The target was a DUF433 domain-containing protein.

Target sequence: MITRSPDIRGGRPRIAGTGVTVRRIVGWYKMGLSPEEIAEEIGHLTLAQVYAALAYYHANRDEIEQDMAQEDEAAEQLEQSHGHSR

Starting nanobody sequence, numbered sequentially rather than by an antibody scheme: QWQLVESGGGLVQAGGSLRLSCTASGRTISNNPMGWYRQTAGNEREWVAYILGRRLTNYADSVKGRFTISRDNAKNTVYLQMNSLKPEDTAVYYCAAADEDSLNLSFPSIYISWGQGTPVTVSS

Folding the sequences together gives this model.
Amino acid sequence: MITRSPDIRGGRPRIAGTGVTVRRIVGWYKMGLSPEEIAEEIGHLTLAQVYAALAYYHANRDEIEQDMAQEDEAAEQLEQSHGHSR
Amino acid sequence: QWQLVESGGGLVQAGGSLRLSCTASGRTISNNPMGWYRQTAGNEREWVAYILGRRLTNYADSVKGRFTISRDNAKNTVYLQMNSLKPEDTAVYYCAAADEDSLNLSFPSIYISWGQGTPVTVSS
């Protein structure tokens, strides 16, 4: 249910059959969405898929947390350079 | 690869309403977060709203309660219903699509495809 492919999402763990990574599920969960809300509102994920991603996250917290932190820093860097220069 | 085309812009009196549409071609947007941005001359693009999934929406404070973002996945289209329009809403409005794996949806740098824009003028 969770897989890696070298040419998909940079080899990041993702829900098999989708382009949704474990880090994205964790991101939505940390925004305050319940697993049930994620499954229903995202519209193409089952509750089993969401729980599998969260289980994977808890078994691999350091990897996932580091990747999310790097993504946030990169996004903030781009916004700062655009916002300050304009 | 998407081609996003906005429509529904125009001239409207203050207090009026417009509905903007953004239709995607080339690919479905059914799994993708979508956003609306606006821009006035000499300024950065300003985030207006985003929709995640079916109904998970968020709005800039300046438009909350007046604007509603929605989507119709069967038509591959996103809408922005703009009510109680003010002259300050005058701008070019852009539709944007993000990768299905995106976060920080109020940041324009997250969006990978943009429409050409539809101008909206609100006169007093």

All structures and outcomes described here were predicted by computer, and none was tested experimentally.

The first mutant carried D99F in CDR3 and ranked far worse than the parent sequence, the best design up to that point. The binder's Asp99 had formed a salt bridge with Arg9 in a target loop. Phenylalanine offered a bulky, uncharged ring in place of the carboxylate, and the mutant could not be placed on the target with confidence. Loss of the charge pair was a likely cause.

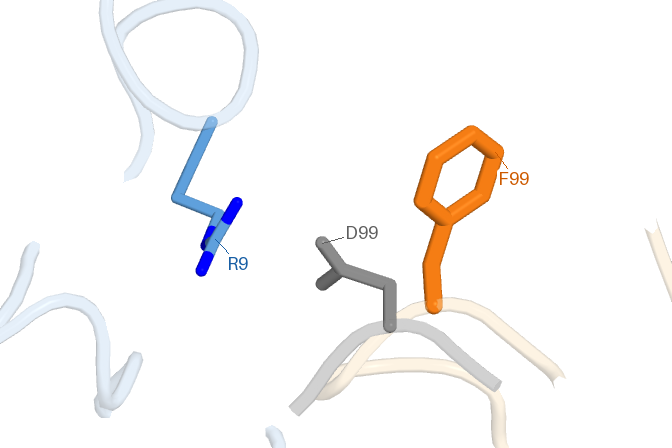
D99F beside target Arg9, with the old side chain in gray, the new one in orange and the target in blue. In every panel, a dashed line is a polar contact in that particular model; the text goes by what most predictions agree on, which may be fewer bonds.

Y50F, in CDR2, was predicted to be harmful. The binder's Tyr50 had only grazed target Met31, yet removing its hydroxyl left the binding arrangement uncertain. So slight a contact did not explain the result.

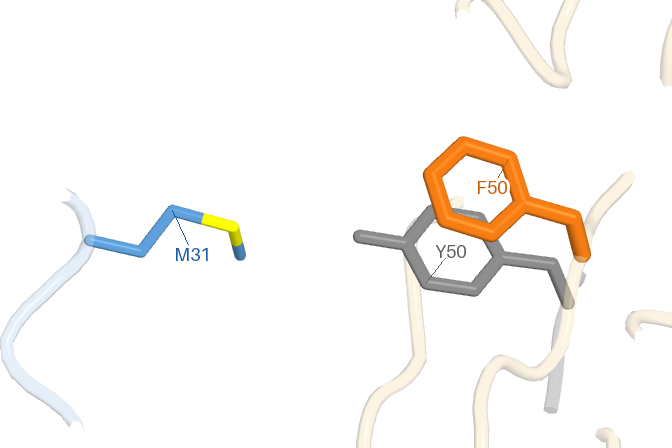
Y50F shown with target Met31.

With S102H in CDR3, the design ranked much worse. Ser102 had hydrogen-bonded to target Arg24 through its backbone, which histidine could in principle also have done. No reliable complex emerged, however, suggesting that the larger ring crowded the site or changed the shape of the loop.

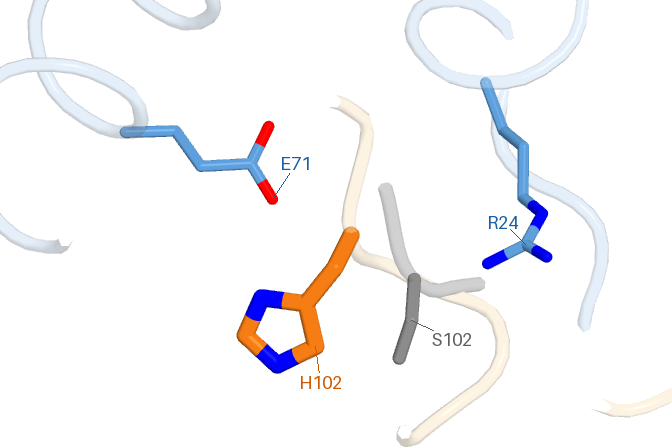
S102H near target Arg24 and Glu71.

The CDR2 edit G53F ranked worse than the parent sequence. Gly53 had made only marginal contact with target Glu41. Phe53 packed against target Trp28, Glu41 and Ile42 and used its backbone to hydrogen-bond to Glu41, while the binder's Arg54 also gained packing against that glutamate. The added contacts did not account for the decline, although giving up a flexible glycine may have strained the loop.

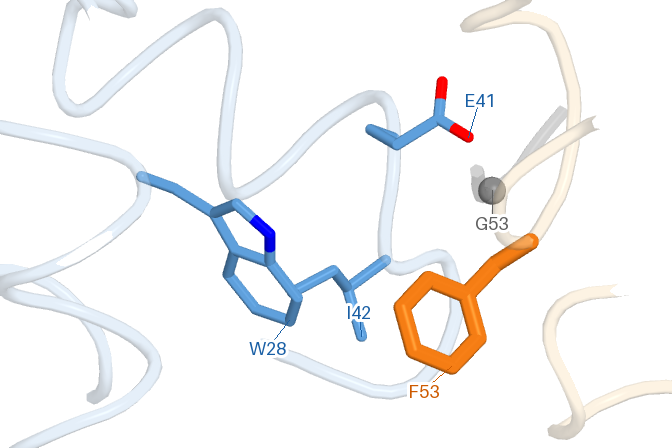
G53F with target Trp28, Glu41 and Ile42.

Combining R54G in CDR2 with L103F in CDR3 was harmful in the prediction. The binder's Arg54 had hydrogen-bonded to the backbone of target Glu40 and Glu41, both in a helix, and Leu103 had rested against target Arg24. The mutant's position on the target was poorly defined. Glycine may have loosened CDR2, or phenylalanine may have fitted badly, but the effects could not be separated.

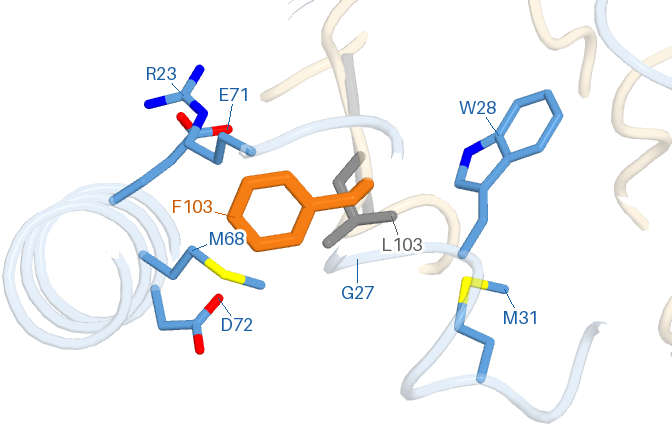
L103F among target residues including Arg23, Trp28, Met31 and Glu71.

A mutant bearing G53H in CDR2 and P108R in CDR3 ranked worse. In the parent sequence, Gly53 lay at the edge of target Glu41 and Pro108 packed against target Glu79. Arginine might have been expected to pair with that acidic helix residue, but there was no dependable model to support such a bond. Both edits removed residues with unusual backbone preferences, so either could have reshaped its loop.

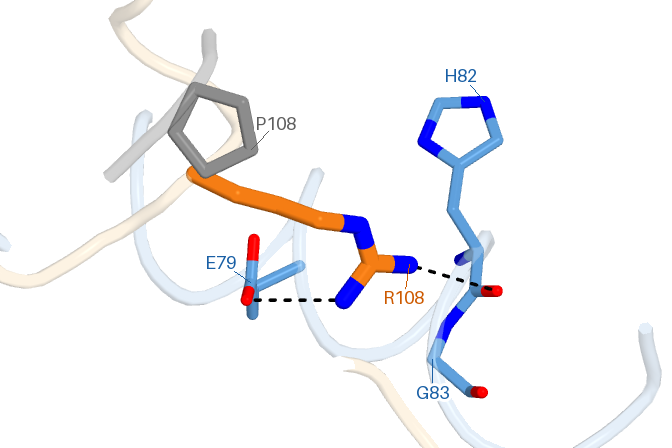
P108R beside target Glu79, His82 and Gly83.

In CDR1, N31T was predicted to harm the design. The binder's Asn31 had packed against His44 in a target loop, whereas the contacts of Thr31 could not be assigned reliably. Both side chains are small and polar, but threonine branches closer to the backbone, which may have suited this position less well.

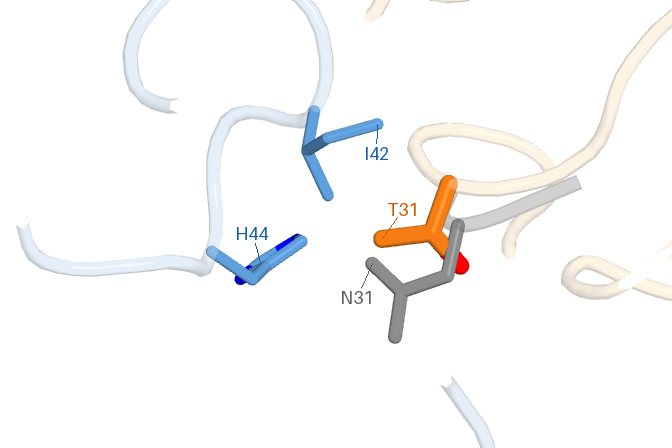
N31T near target Ile42 and His44.

D101G, in CDR3, gave a mutant that ranked worse. Asp101 had nestled among target Arg9, Val20, Thr21 and Arg24. It had hydrogen-bonded to both the side chain and the backbone of Thr21, and its own backbone had bonded to Arg24. With glycine, no convincing complex was obtained, probably because nothing remained to fill this polar site or accept hydrogen bonds as the carboxylate could.

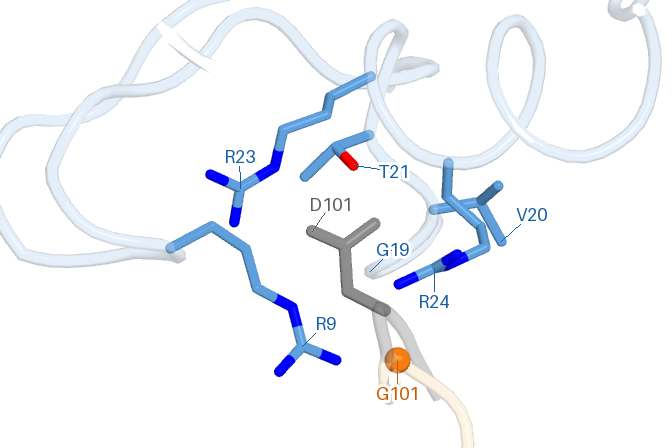
D101G among target residues including Arg9, Val20, Thr21 and Arg24.

Together, L52I in CDR2 and F107W in CDR3 were predicted to be harmful. The binder's Leu52 had covered the hydrophobic side chains of target Trp28 and Ile42, while Phe107 had lain along a target helix at Ala75 and Glu79. Both edits preserved hydrophobic character, yet the mutant's placement was uncertain. Shape may have mattered, through either the shifted branch of isoleucine or the larger ring of tryptophan.

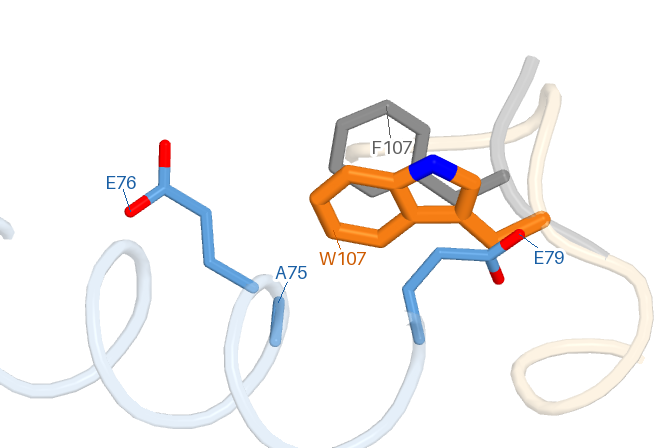
F107W beside target Ala75, Glu76 and Glu79.

The CDR3 pair D101Y and F107N ranked far worse. Tyrosine put a large ring where Asp101 had hydrogen-bonded to target Thr21, and asparagine removed the ring that had met target Ala75 and Glu79. The new contacts could not be modelled with confidence. The earlier glycine mutant made position 101 a plausible source of trouble, without excluding a cost at position 107.

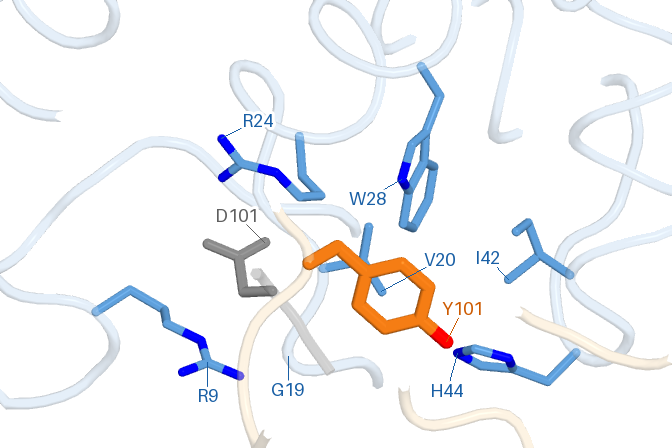
D101Y laid onto the parent sequence's pose, with target residues including Arg9, Val20, Arg24 and Trp28.

The mutant with E100L in CDR3 ranked worse. Glu100 had made a salt bridge with target Arg9, hydrogen-bonded to the backbone of target Gly19, and packed against Gly19 and Val20. Leucine could supply a packing surface but neither polar interaction, which may explain why no clear binding arrangement was found.

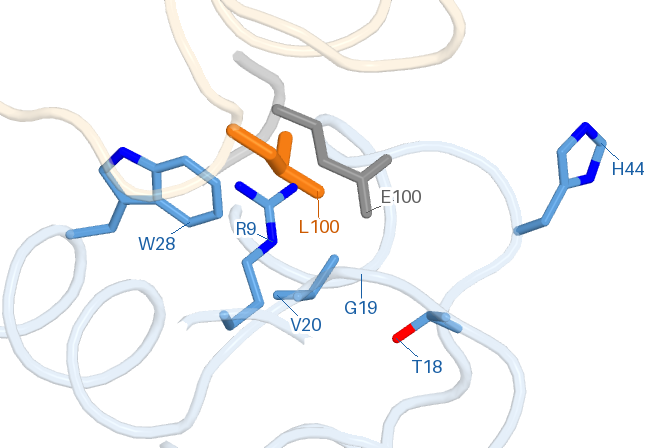
E100L with target residues including Arg9, Gly19, Val20 and His44.

L103Y and F107L, both in CDR3, were predicted to be helpful together, and this mutant became the parent sequence. Tyr103 kept leucine's packing against target Arg24 and also reached target Glu71, packing against it and hydrogen-bonding to its backbone. The smaller Leu107 retained contact with target Glu79 but not Ala75, and the binder's Ser109 lost its packing against target Leu78. Tyrosine's added reach or a better fit of leucine along the helix could have been responsible, so neither edit could be credited alone.

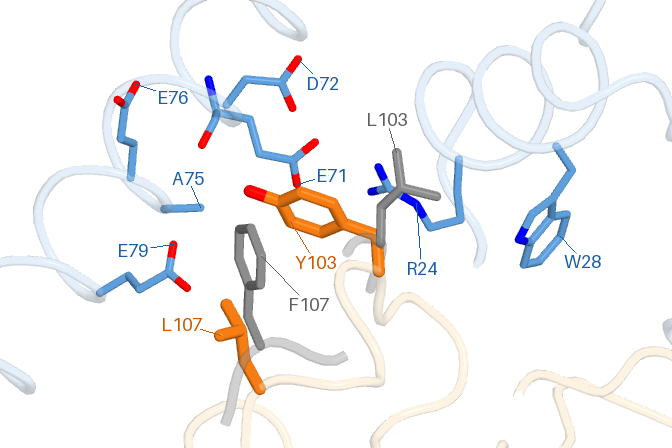
L103Y and F107L with target residues including Arg24, Glu71, Ala75 and Glu79.

Adding N31G in CDR1 and E100P in CDR3 made the design rank much worse. In the new parent sequence, Asn31 still touched target His44. Glu100 retained its contacts with target Gly19 and Val20, but now hydrogen-bonded to His44 instead of pairing with Arg9. The mutant yielded no trustworthy complex. Both edits removed partners of His44, and proline may also have forced an unsuitable bend into CDR3.

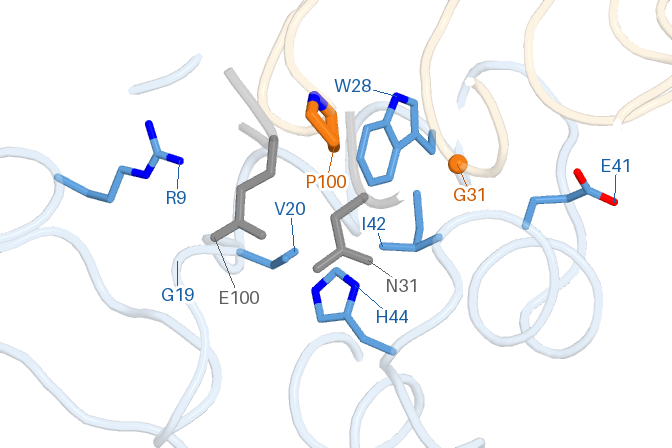
E100P and N31G near target residues including Gly19, Val20 and His44.

For D101I with Y103A, both in CDR3, the predicted effect was very harmful. Isoleucine could not reproduce the side-chain hydrogen bonding of Asp101 at target Thr21, and alanine was probably too short to span target Arg24 and Glu71 as Tyr103 had. The mutant's interface remained unresolved, as did each edit's share of the loss.

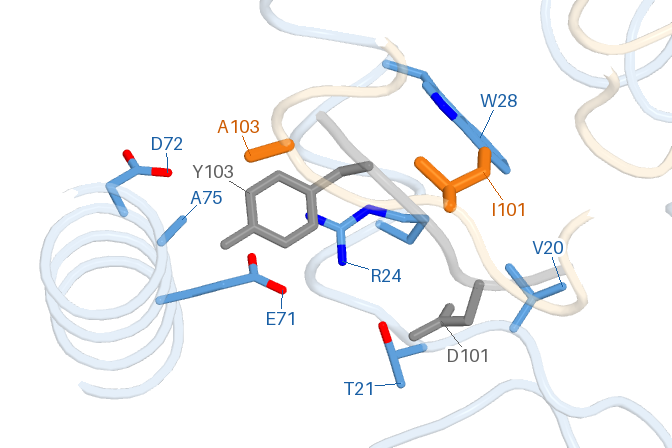
D101I and Y103A laid onto the parent sequence's pose, with target residues including Thr21, Arg24 and Glu71.

The CDR2 edits L52N and R55Y produced a mutant that ranked far worse. Leu52 had packed against target Trp28, Glu41 and Ile42, while Arg55 had formed a salt bridge with target Glu40 and bonded through its backbone to Glu41. Neither replacement could be positioned reliably. A polar amide on a largely hydrophobic patch and the loss of a positive charge beside an acidic helix were both reasonable explanations.

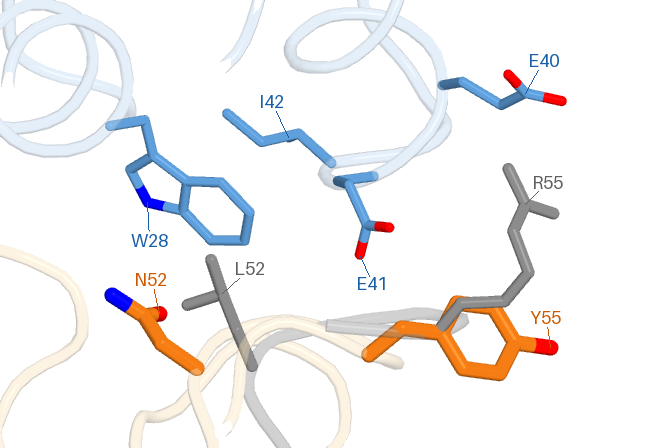
L52N and R55Y beside target Trp28, Glu40, Glu41 and Ile42.

D99G and E100L, made together in CDR3, were predicted to be strongly harmful. They removed the carboxylate that had paired with target Arg9 and the one that had hydrogen-bonded to target Gly19 and His44, and the modelled complex became uncertain. This agreed with the earlier single edits at these positions and suggested that the target's loops favored acidic partners.

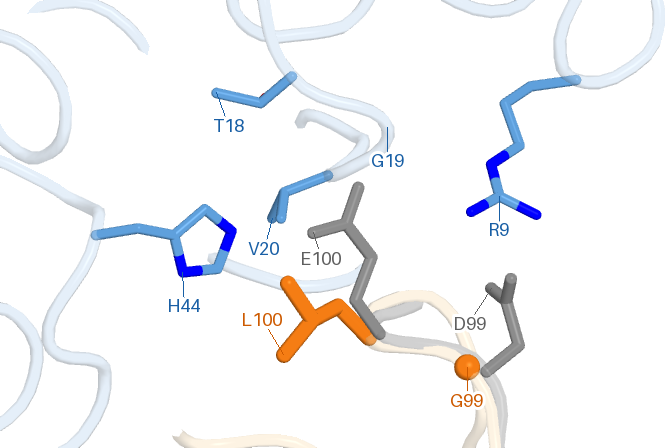
E100L and D99G laid onto the parent sequence's pose, with target residues including Arg9, Gly19 and His44.

With D101E and Y103T in CDR3, the mutant ranked far worse. Glutamate kept the charge of Asp101 but lengthened the side chain that had fitted against target Thr21. Threonine removed the ring with which Tyr103 had met target Arg24 and Glu71. No dependable structure resulted, and this mutant alone could not show which change was costly.

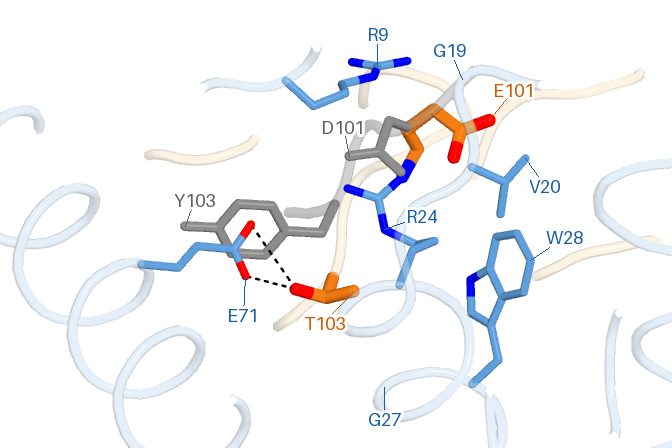
D101E and Y103T among target residues including Arg9, Val20, Arg24 and Glu71.

Y103T on its own ranked far better and was carried into the parent sequence. Thr103 still packed against target Arg24 but gave up the contacts with Glu71, and the binder's Arg54 lost its hydrogen bond to the backbone of target Glu40. These losses did not explain the gain, though a compact, branched residue may have supported a more favorable CDR3 conformation. The comparison also pointed to D101E as the harmful edit in the preceding mutant: at position 101, the same charge on a longer side chain was apparently not enough.

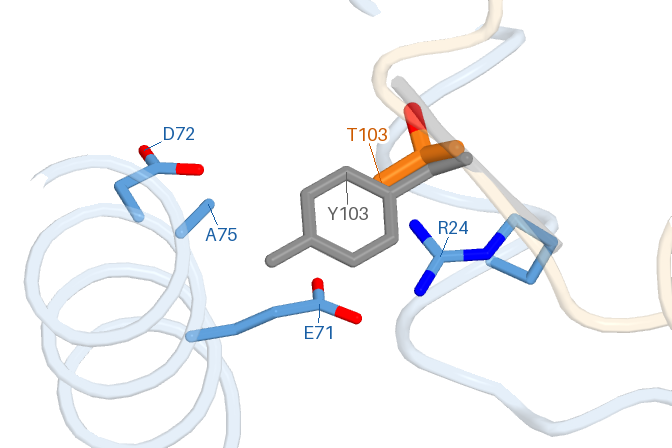
Y103T with target Arg24, Glu71, Asp72 and Ala75.

Pairing N31A in CDR1 with R55H in CDR2 was predicted to be harmful. Ala31 packed against target His44 as asparagine had, and His55 kept the backbone hydrogen bond to target Glu41. Arg55 had no salt bridge with target Glu40 to lose in this parent sequence, so the contacts left the decline unexplained.

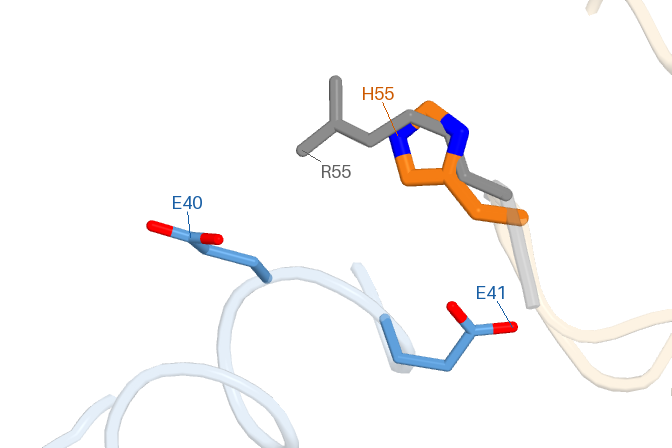
R55H beside target Glu40 and Glu41.

The best design overall therefore differed from the start by L103T, reached by way of tyrosine, and F107L. It ranked far better than the starting nanobody, and its interface was predicted with moderate confidence.

Final nanobody sequence: QWQLVESGGGLVQAGGSLRLSCTASGRTISNNPMGWYRQTAGNEREWVAYILGRRLTNYADSVKGRFTISRDNAKNTVYLQMNSLKPEDTAVYYCAAADEDSTNLSLPSIYISWGQGTPVTVSS

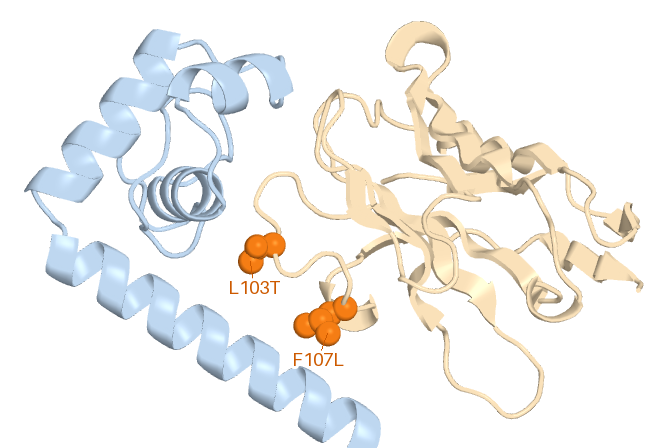
The whole final complex, with the target in pale blue, the binder in pale orange and the side chains that differ from the start as orange spheres.

Against this target, the predictions favored an acidic stretch in CDR3, with Asp99 paired to target Arg9, Glu100 hydrogen-bonded to target Gly19 and His44, and Asp101 fitted against target Thr21 between Arg9 and Arg24. Every mutant that altered this stretch ranked worse, even the one that exchanged aspartate for glutamate. Nearby, compact threonine was preferred to tyrosine at binder position 103, against target Arg24. Leucine at binder position 107 provided packing against target Glu79, although its own contribution was never isolated.

In CDR2, the favored design placed hydrophobic Leu52 against target Trp28 and Ile42, set Leu56 against target Leu33, and held target Glu41 with the backbone of binder residues 53 to 56. Single edits also supported keeping the binder's Asn31, Tyr50, Gly53 and Ser102. The predictions argued against removing the CDR3 carboxylates, putting bulky rings at binder positions 53 or 102, and choosing a side chain merely because it added contacts.